Designing an antibody Fv against the SgrAlc control protein

How does an antibody grip a small helical protein rich in arginine and glutamine? Charged and polar groups pay to leave water unless they find well-placed partners, while nonpolar groups need a close fit. The SgrAlc control protein, from Pseudomonadota, poses both problems. Every structure and binding outcome here is computed, not measured.

Target, possibly one domain of the protein: MGPTSNFGPVIRSLRQRQRWSQERLAELANLNRTYVGEIERGDVVPSLLTAHKLAVALQTPLSVLIARCEHRATACGSGKPAGN

Starting Fv: VH: QVQLVQSGAEVKKPGSSVKVSCKASGGTLNRHVVGWVRQAPGQGLEWVGSVTPIFGTINYARKFQGRVTITADKSSNIAYMELTSLRFEDTAVYYCARDSGYDDEDDYSDDEFGIGVWGQGTTVTVSS VL: QSALTQPPSASGSPGQSVTISCTGTYNNIGGYDYVSWYQQHAGKVPKLMIFEVNERPSGVPDRFSGSKSGNTASLTVSGLQAEDEADYYCSSIDDDEGIDVFGGGTKLTVL

The two are predicted to dock like this:
Amino acid sequence: MGPTSNFGPVIRSLRQRQRWSQERLAELANLNRTYVGEIERGDVVPSLLTAHKLAVALQTPLSVLIARCEHRATACGSGKPAGN
Amino acid sequence: QVQLVQSGAEVKKPGSSVKVSCKASGGTLNRHVVGWVRQAPGQGLEWVGSVTPIFGTINYARKFQGRVTITADKSSNIAYMELTSLRFEDTAVYYCARDSGYDDEDDYSDDEFGIGVWGQGTTVTVSS
Amino acid sequence: QSALTQPPSASGSPGQSVTISCTGTYNNIGGYDYVSWYQQHAGKVPKLMIFEVNERPSGVPDRFSGSKSGNTASLTVSGLQAEDEADYYCSSIDDDEGIDVFGGGTKLTVL
């Protein structure tokens, strides 16, 4: 599925910018809190419908979220610690 | 390219209030975090508070809680910061700032999550 | 009192690398991937150099880089140039403030 490893981090960034808990985002997106946590950590790949629910809750078009994920796909070489 | 234009300099007496405006042009404030930051003469930067107009969420730094009111008018594209019970130590330049992210146009900038658009600053001088 | 601690000054010669630290706690830098760095030349408005720990806005040279480890974020400026002489501020979301906080600032001098 599309914007793979970067979708979770992008969602987490948007949530944290608003100072929302994962529970708050889950409530706004009509999702389970544990599932939001799994998505943010990259433990699961969300369906297109789930990704759209998150986009609506964050009031950010899904196309913008995906573009952000694609733009971030280039890793910052040795600057990024492994294993976190 | 979005620009933020702030209201002009103010000279105020202790105990009074000031309301600074921040108007966006070439873009919108509505979906963005709009922050207020101040800098006293010779001092560092200090967050005052923020608003994200589309969500209606407002956050104030604890130091200013009870003395600051931050609002935004989505239709006019203006944000406001009002600081009351002014003291001499409130003398500072007050900046509004918005994240660099996309507007409702076709801009998919990777700057979306950073506070990269700054107003020119509004000097507020508190003196008797 | 800044919630984030930066050294008050840093220096390097042209062409060298300098790293500016920004130390907080788990309630800010340690718990969030939301660290920004701002450059401010004398008499100018601040300019965003780094956001989200290690991301560069368009137009910022790649000789500016960011990282964090635990409760400490770092800004590294490589290939120092005269125009890099400025004040540098880190910023993070802070749980105790309920909003962002700044570091105290670091004056970078290019020798």
């Amino acid at each position: 599925m599309g914007p793979t490893s970067n979708f979770g981090p992008v969602i987490r960034s948007l949530r944290q910018r608003q100072r929302w808990s994962q529970e708050r985002l889950a409530e706004l997106a009509n999702l389970n809190r544990t599932y939001v946590g799994e998505i943010e950590r990259g433990d699961v790949v969300p369906s297109l419908l789930t990704a759209h629910k998150l986009a609506v809750a964050l009031q950010t078009p899904l196309s913008v979220l995906i573009a952000r994920c694609e733009h971030r796909a280039t890793a910052c070489g040795s600057g990024k610690p492994a294993g976190n | 390219q979005v620009q933020l234009v702030q209201s002009g300099a103010e000279v105020k007496k202790p105990g009074s209030s000031v309301k600074v405006s921040c108007k966006a042009s070439g873009g919108t404030l509505n979906r963005h975090v709009v922050g207020w930051v101040r800098q006293a003469p010779g001092q560092g930067l200090e967050w005052v508070g923020s608003v994200t107009p589309i969500f209606g969420t407002i956050n104030y730094a604890r130091k200013f809680q009870g003395r600051v009111t931050i609002t935004a008018d989505k239709s006019s594209n203006i944000a406001y910061m009002e600081l009351t019970s002014l003291r001499f130590e409130d003398t500072a330049v007050y900046y509004c700032a918005r994240d660099s992210g996309y507007d409702d146009e076709d801009d998919y900038s990777d700057d979306e999550f950073g506070i990269g658009v700054w107003g020119q600053g509004t000097t507020v001088t508190v003196s008797s | 009192q800044s919630a984030l601690t930066q050294p008050p000054s840093a220096s390097g010669s042209p062409g060298q690398s300098v790293t500016i630290s920004c130390t907080g706690t788990y309630n800010n830098i340690g718990g969030y991937d939301y660290v920004s760095w701002y450059q401010q030349h004398a008499g100018k408005v601040p300019k965003l150099m780094i956001f989200e720990v290690n991301e560069r806005p368009s137009g910022v040279p790649d000789r500016f880089s960011g990282s964090k480890s635990g409760n400490t974020a770092s800004l590294t400026v490589s290939g120092l140039q005269a125009e890099d002489e400025a004040d540098y501020y880190c910023s993070s979301i802070d749980d105790d403030e309920g909003i962002d906080v700044f570091g105290g600032g670091t004056k970078l001098t290019v020798l």

H: and L: mark heavy- and light-chain residues, numbered sequentially along each chain; unprefixed residues are the target's. Each mutant is compared with the parent, the best design so far. The starting Fv has no reliable modelled placement, so its contacts are unknown.

1. What does L:I93L, which moves a side-chain branch in CDR-L3, do to the starting Fv?

Prediction: Binding is expected to stay about the same, and the parent is kept. The placement remains uncertain; exchanging isomers probably changes too little to settle it.

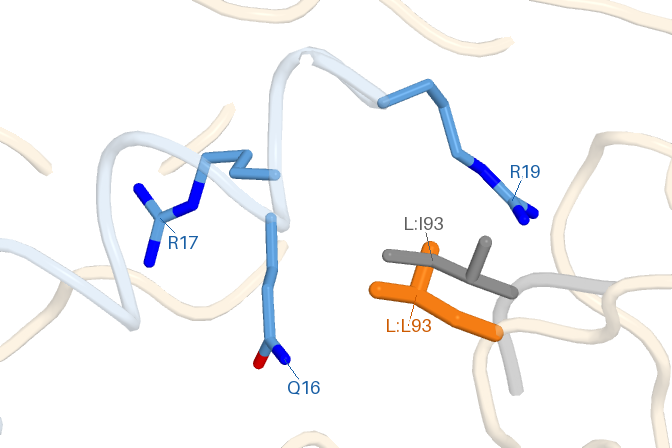
L:I93L near target Q16, R17 and R19, with the old side chain gray, the new one orange and target residues blue, as in all close-ups. These views use one predicted model apiece and draw its polar contacts as dashes; some don't hold up in repeat predictions, and the text doesn't count them.

2. What about H:D99E, which lengthens an acidic side chain in CDR-H3?

Prediction: The mutant is predicted to bind about as well as the parent, which stays. H:E99 forms a salt bridge with R17, but aspartate carries the same charge, so glutamate may add little.

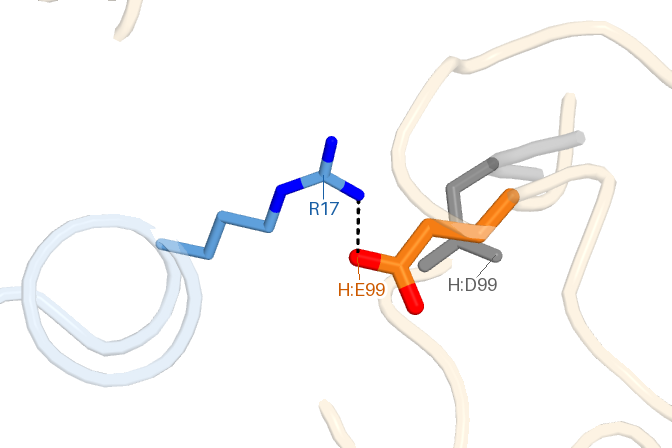
H:D99E beside target R17.

3. How do H:T57H in CDR-H2, H:F113V in CDR-H3 and L:E52H in CDR-L2 fare together?

Prediction: Expected binding hardly moves, and none is kept. H:H57 hydrogen-bonds to R24, H:V113 rests against R17, and L:H52 finds no lasting partner. These contacts do not explain the tie.

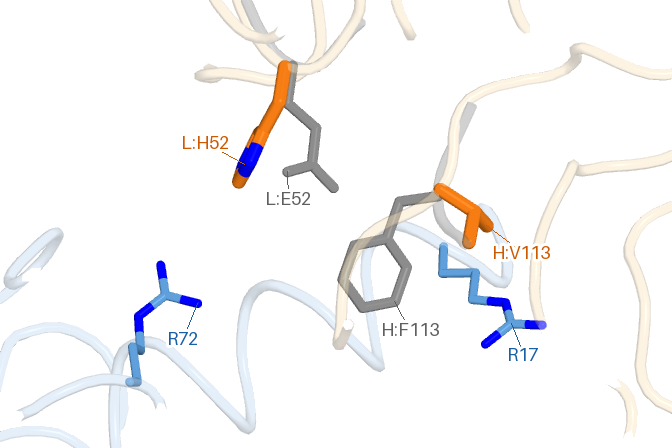
H:F113V and L:E52H with target R17 and R72, the old binder overlaid on the new pose.

4. What follows from H:T52E in CDR-H2, H:Y102Q in CDR-H3 and L:E52G in CDR-L2?

Prediction: This mutant is expected to be a weaker binder and is dropped. It gains one acid and loses another along with an aromatic ring, but without a dependable placement the cause is unclear.

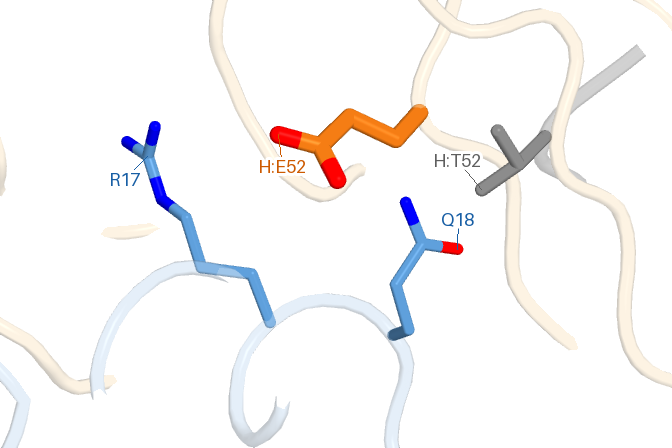
H:T52E near target R17 and Q18.

5. How does the parent respond to H:V33D in CDR-H1, H:F55L in CDR-H2 and H:Y102M in CDR-H3?

Prediction: The mutant is predicted to bind worse, so the parent stands. Its placement is unresolved. Losing aromatic surface or charging a nonpolar position could hurt, but the effects cannot be separated.

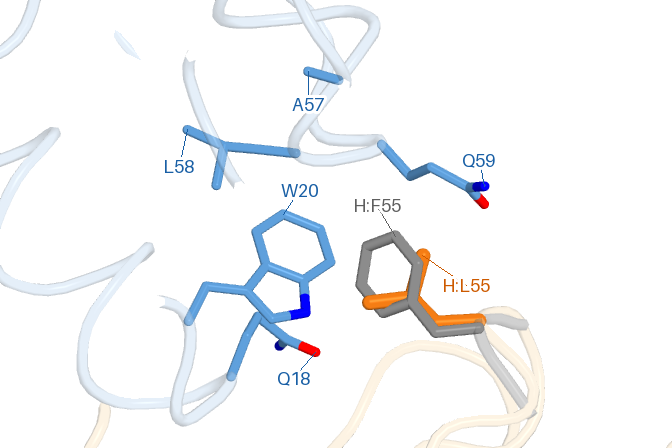
H:F55L near target Q18, W20, A57, L58 and Q59.

6. What does H:T52R, placing a long positive side chain in CDR-H2, do alone?

Prediction: A weaker binder is expected, again with no settled placement, and it is discarded. Glutamate here also appeared in a weaker mutant, so size may matter more than the sign of the charge, though that mutant had other changes.

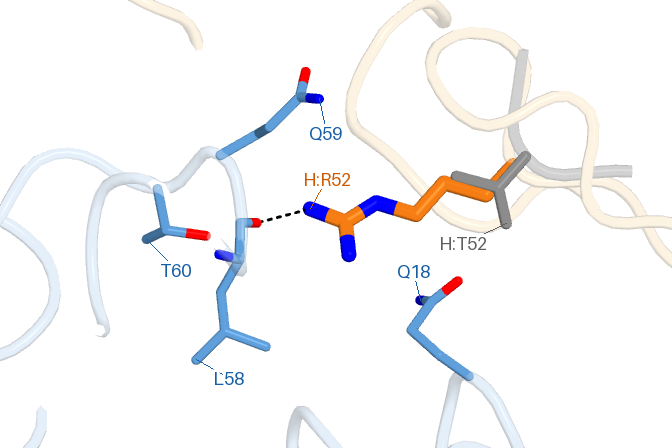
H:T52R near target Q18, L58, Q59 and T60.

7. What happens when H:D110T removes an acid from CDR-H3?

Prediction: Predicted binding is essentially unchanged, and the parent remains. H:T110 has no persistent target contact, suggesting that this position contributes little.

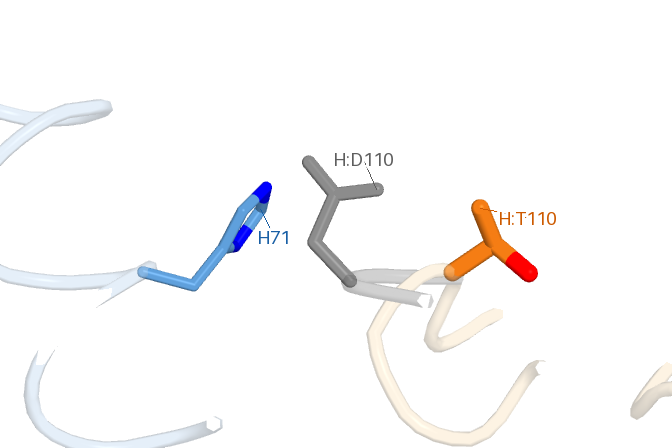
H:D110T near target H71.

8. And when L:N54D adds an acid to CDR-L2?

Prediction: The mutant is expected to bind much like the parent and is not adopted. Its placement stays uncertain, so extra negative charge here seems insufficient to anchor it.

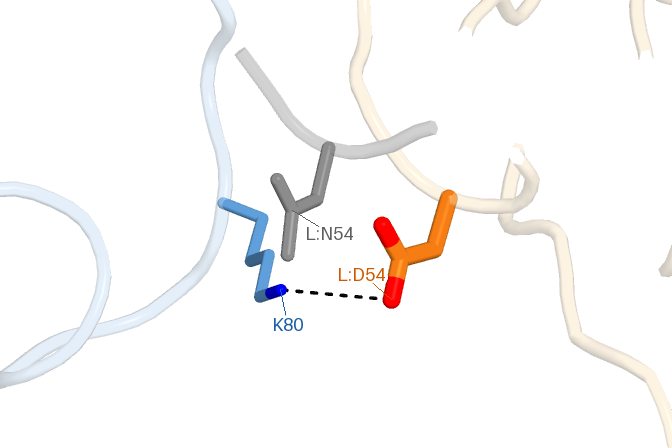
L:N54D near target K80.

9. What comes of H:R31Y in CDR-H1, H:I54T in CDR-H2 and L:Y32F in CDR-L1?

Prediction: The combination is predicted to bind worse and is set aside. It gives up a positive charge, some nonpolar surface and the L:Y32 hydroxyl, but no trustworthy contacts show which matters.

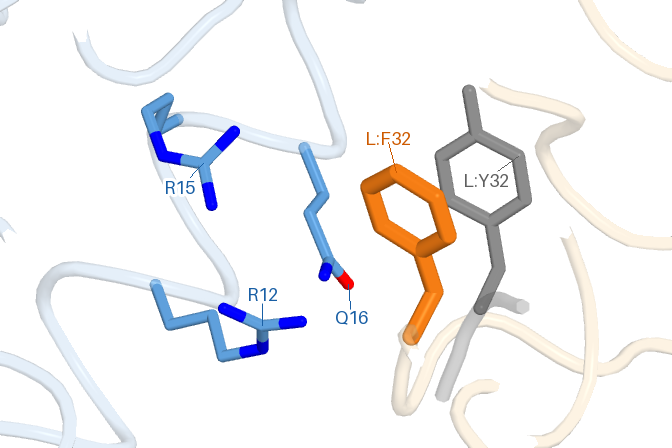
L:Y32F near target R12, R15 and Q16.

10. What do H:E105I, H:D106Y and H:Y108I, all in CDR-H3, do together?

Prediction: The mutant is expected to be a stronger binder and becomes the parent. It has a defined placement: H:I105 lies against T60 and P61, H:Y106 against P61 and V64, and H:I108 against A67, R68 and H71. Replacing two acids probably helps the loop cover this partly nonpolar patch, although no single mutation can take the credit.

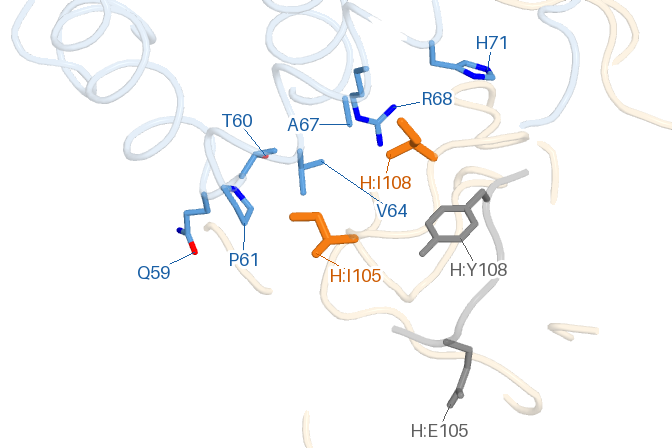
H:Y108I and H:E105I with target Q59, T60, P61, V64, A67, R68 and H71, the old binder overlaid on the new pose.

11. In this parent's CDR-H3, H:G101 grazes R17, H:I108 contacts A67, R68 and H71, and H:F113 covers S13, L14 and R17. What do H:G101D, H:I108M and H:F113Q do?

Prediction: The mutant is predicted to bind worse and is not kept. H:D101 gains a salt bridge with R68, and H:Q113 hydrogen-bonds to S13 while still touching R17. However, L14 is uncovered, H:M108 retains only A67, H:Y106 leaves P61, and the L:D33 backbone bond to Q16 disappears. The new polar links apparently fail to repay these losses.

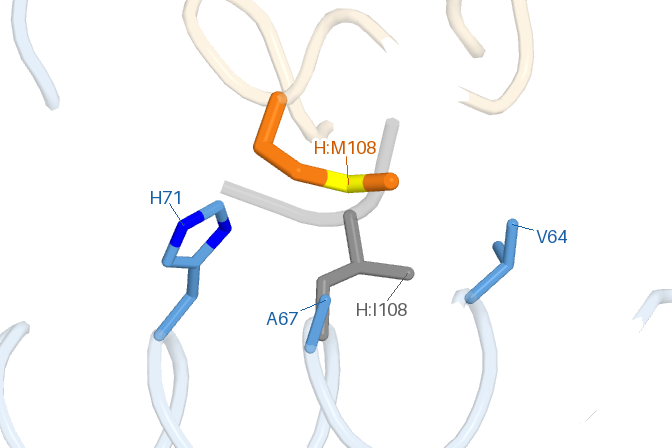
H:I108M with target V64, A67 and H71, the old binder overlaid on the new pose.

12. H:V33 brushes R17, Q18 and R19, H:Y106 sits on P61 and V64, and the backbone of L:G31, in CDR-L1, hydrogen-bonds to R12. What about H:V33I, H:Y106R and L:G31H?

Prediction: A weaker binder is expected, so the parent holds. H:I33 presses against R17, but H:R106 has no stable partner, and L:H31 loses the R12 bond and only skims Q16. H:R31 also loses its bond to the Q59 backbone, H:I105 leaves P61, and H:I108 leaves R68. The losses span both chains, and no one mutation can be blamed.

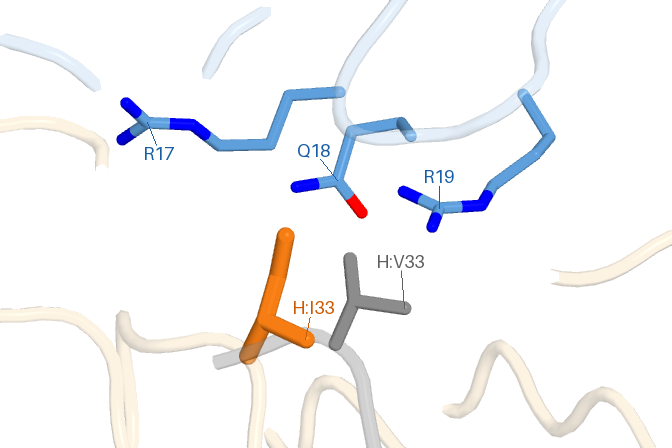
H:V33I with target R17, Q18 and R19.

13. L:Y32 rests against Q16. What does L:Y32W do?

Prediction: This mutant is predicted to bind better and is the new parent. L:W32 keeps Q16 and also reaches R19. The larger ring probably offers more surface to these long side chains, whose methylene groups can pack against an aromatic face.

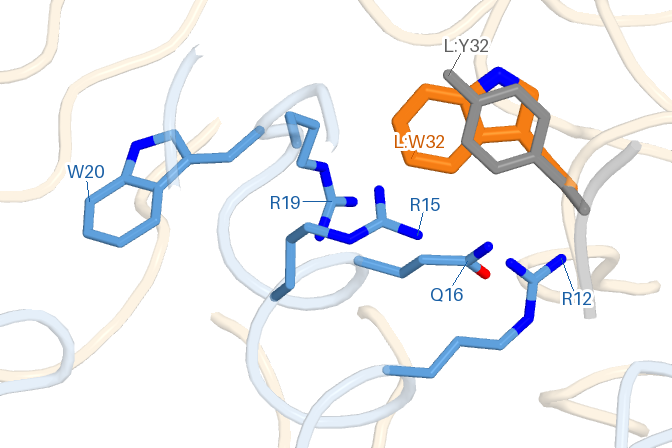
L:Y32W with target R12, R15, Q16, R19 and W20.

14. Next door, L:D33 forms a salt bridge with R12 and a backbone hydrogen bond to Q16. What is the effect of L:D33Q?

Prediction: The mutant is expected to be a far weaker binder and is dropped. The bond to Q16 survives, but neutral glutamine cannot form the salt bridge, and the L:G31 backbone bond to R12 goes too. The aspartate likely holds R12 where the loop's backbone can also engage it.

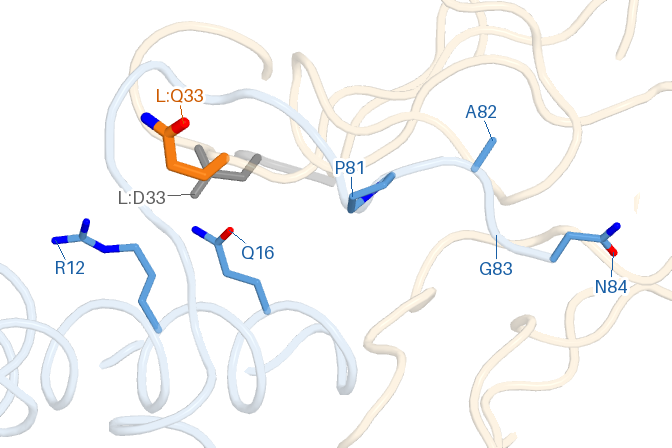
L:D33Q with target R12, Q16, P81, A82, G83 and N84.

15. H:Y106 contacts V64 in the current parent. How does H:Y106L fare?

Prediction: It is predicted to bind worse, and tyrosine stays. H:L106 scarcely reaches V64. Lost packing may contribute; being nonpolar is apparently not enough here.

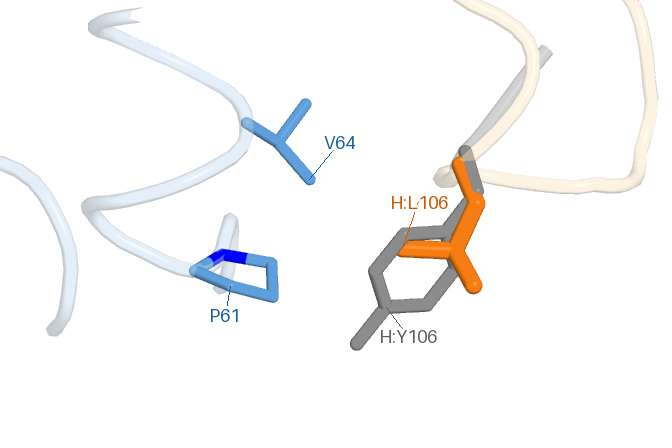
H:Y106L with target P61 and V64.

16. What if the same tyrosine against V64 is replaced through H:Y106E?

Prediction: Binding is expected to be about level with the parent, which is retained. H:E106 also only grazes V64, while H:T52 gains contact with Q18 and L:Y34 loses a hydrogen bond to R19. Reduced V64 contact therefore cannot alone explain the leucine result. Glutamate may benefit from the target's positive charge, but the contacts leave this open.

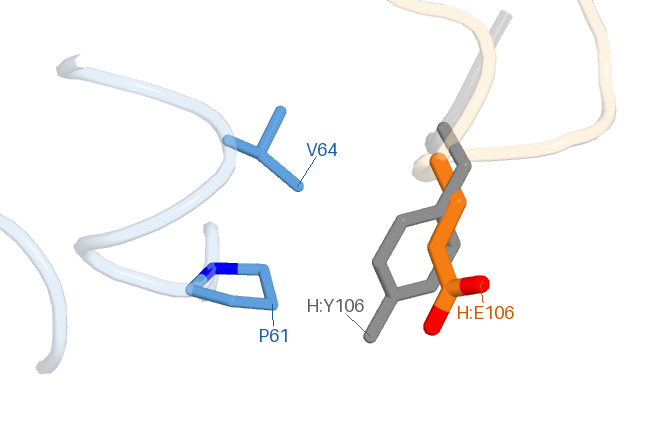
H:Y106E with target P61 and V64.

17. L:G98, in CDR-L3, makes no consistent target contact. What does L:G98Y do?

Prediction: The mutant is expected to be a stronger binder and replaces the parent. L:Y98 lies against R19 and S21, probably adding buried surface where glycine has no side chain to offer.

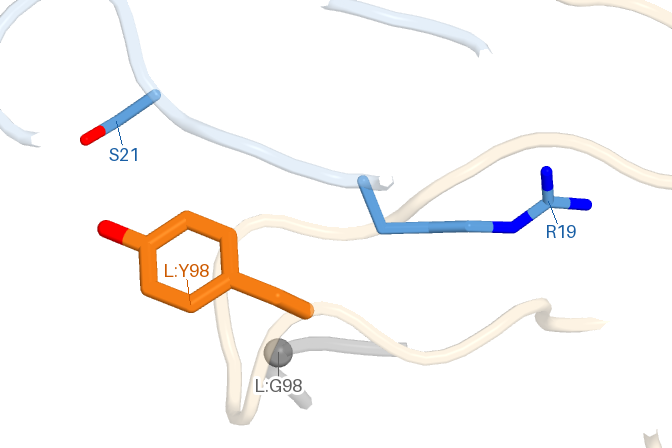
L:G98Y with target R19 and S21.

The best design carries H:E105I, H:D106Y, H:Y108I, L:Y32W and L:G98Y. It is predicted to bind far better than the starting Fv, with a confidently modelled interface.

Final Fv: VH: QVQLVQSGAEVKKPGSSVKVSCKASGGTLNRHVVGWVRQAPGQGLEWVGSVTPIFGTINYARKFQGRVTITADKSSNIAYMELTSLRFEDTAVYYCARDSGYDDIYDISDDEFGIGVWGQGTTVTVSS VL: QSALTQPPSASGSPGQSVTISCTGTYNNIGGWDYVSWYQQHAGKVPKLMIFEVNERPSGVPDRFSGSKSGNTASLTVSGLQAEDEADYYCSSIDDDEYIDVFGGGTKLTVL

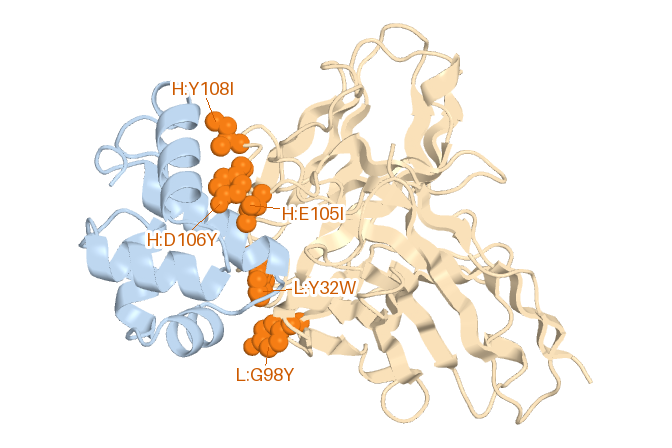
The final complex, with the target pale blue, the binder pale orange and side chains that differ from the start as orange spheres.

What does this target want? The predictions favor acids paired with particular arginines: L:D33 with R12, H:D99 with R17 and L:D100 with R19, of which only L:D33 is tested by removing its charge alone. They favor large aromatics nearby, with L:W32 against Q16 and W20 in the final model and L:Y98 against R19 and S21.

They also favor nonpolar CDR-H3 side chains along the surface from T60 to H71, with isoleucines at H:105 and H:108. H:106 suits tyrosine but tolerates glutamate. H:F55 covers Q18, W20, L58 and Q59, and H:F113 covers L14 and R17, though neither is tested alone.

The predictions argue against neutralizing L:D33, placing arginine at H:52 or leucine at H:106, and trading established packing for new polar contacts.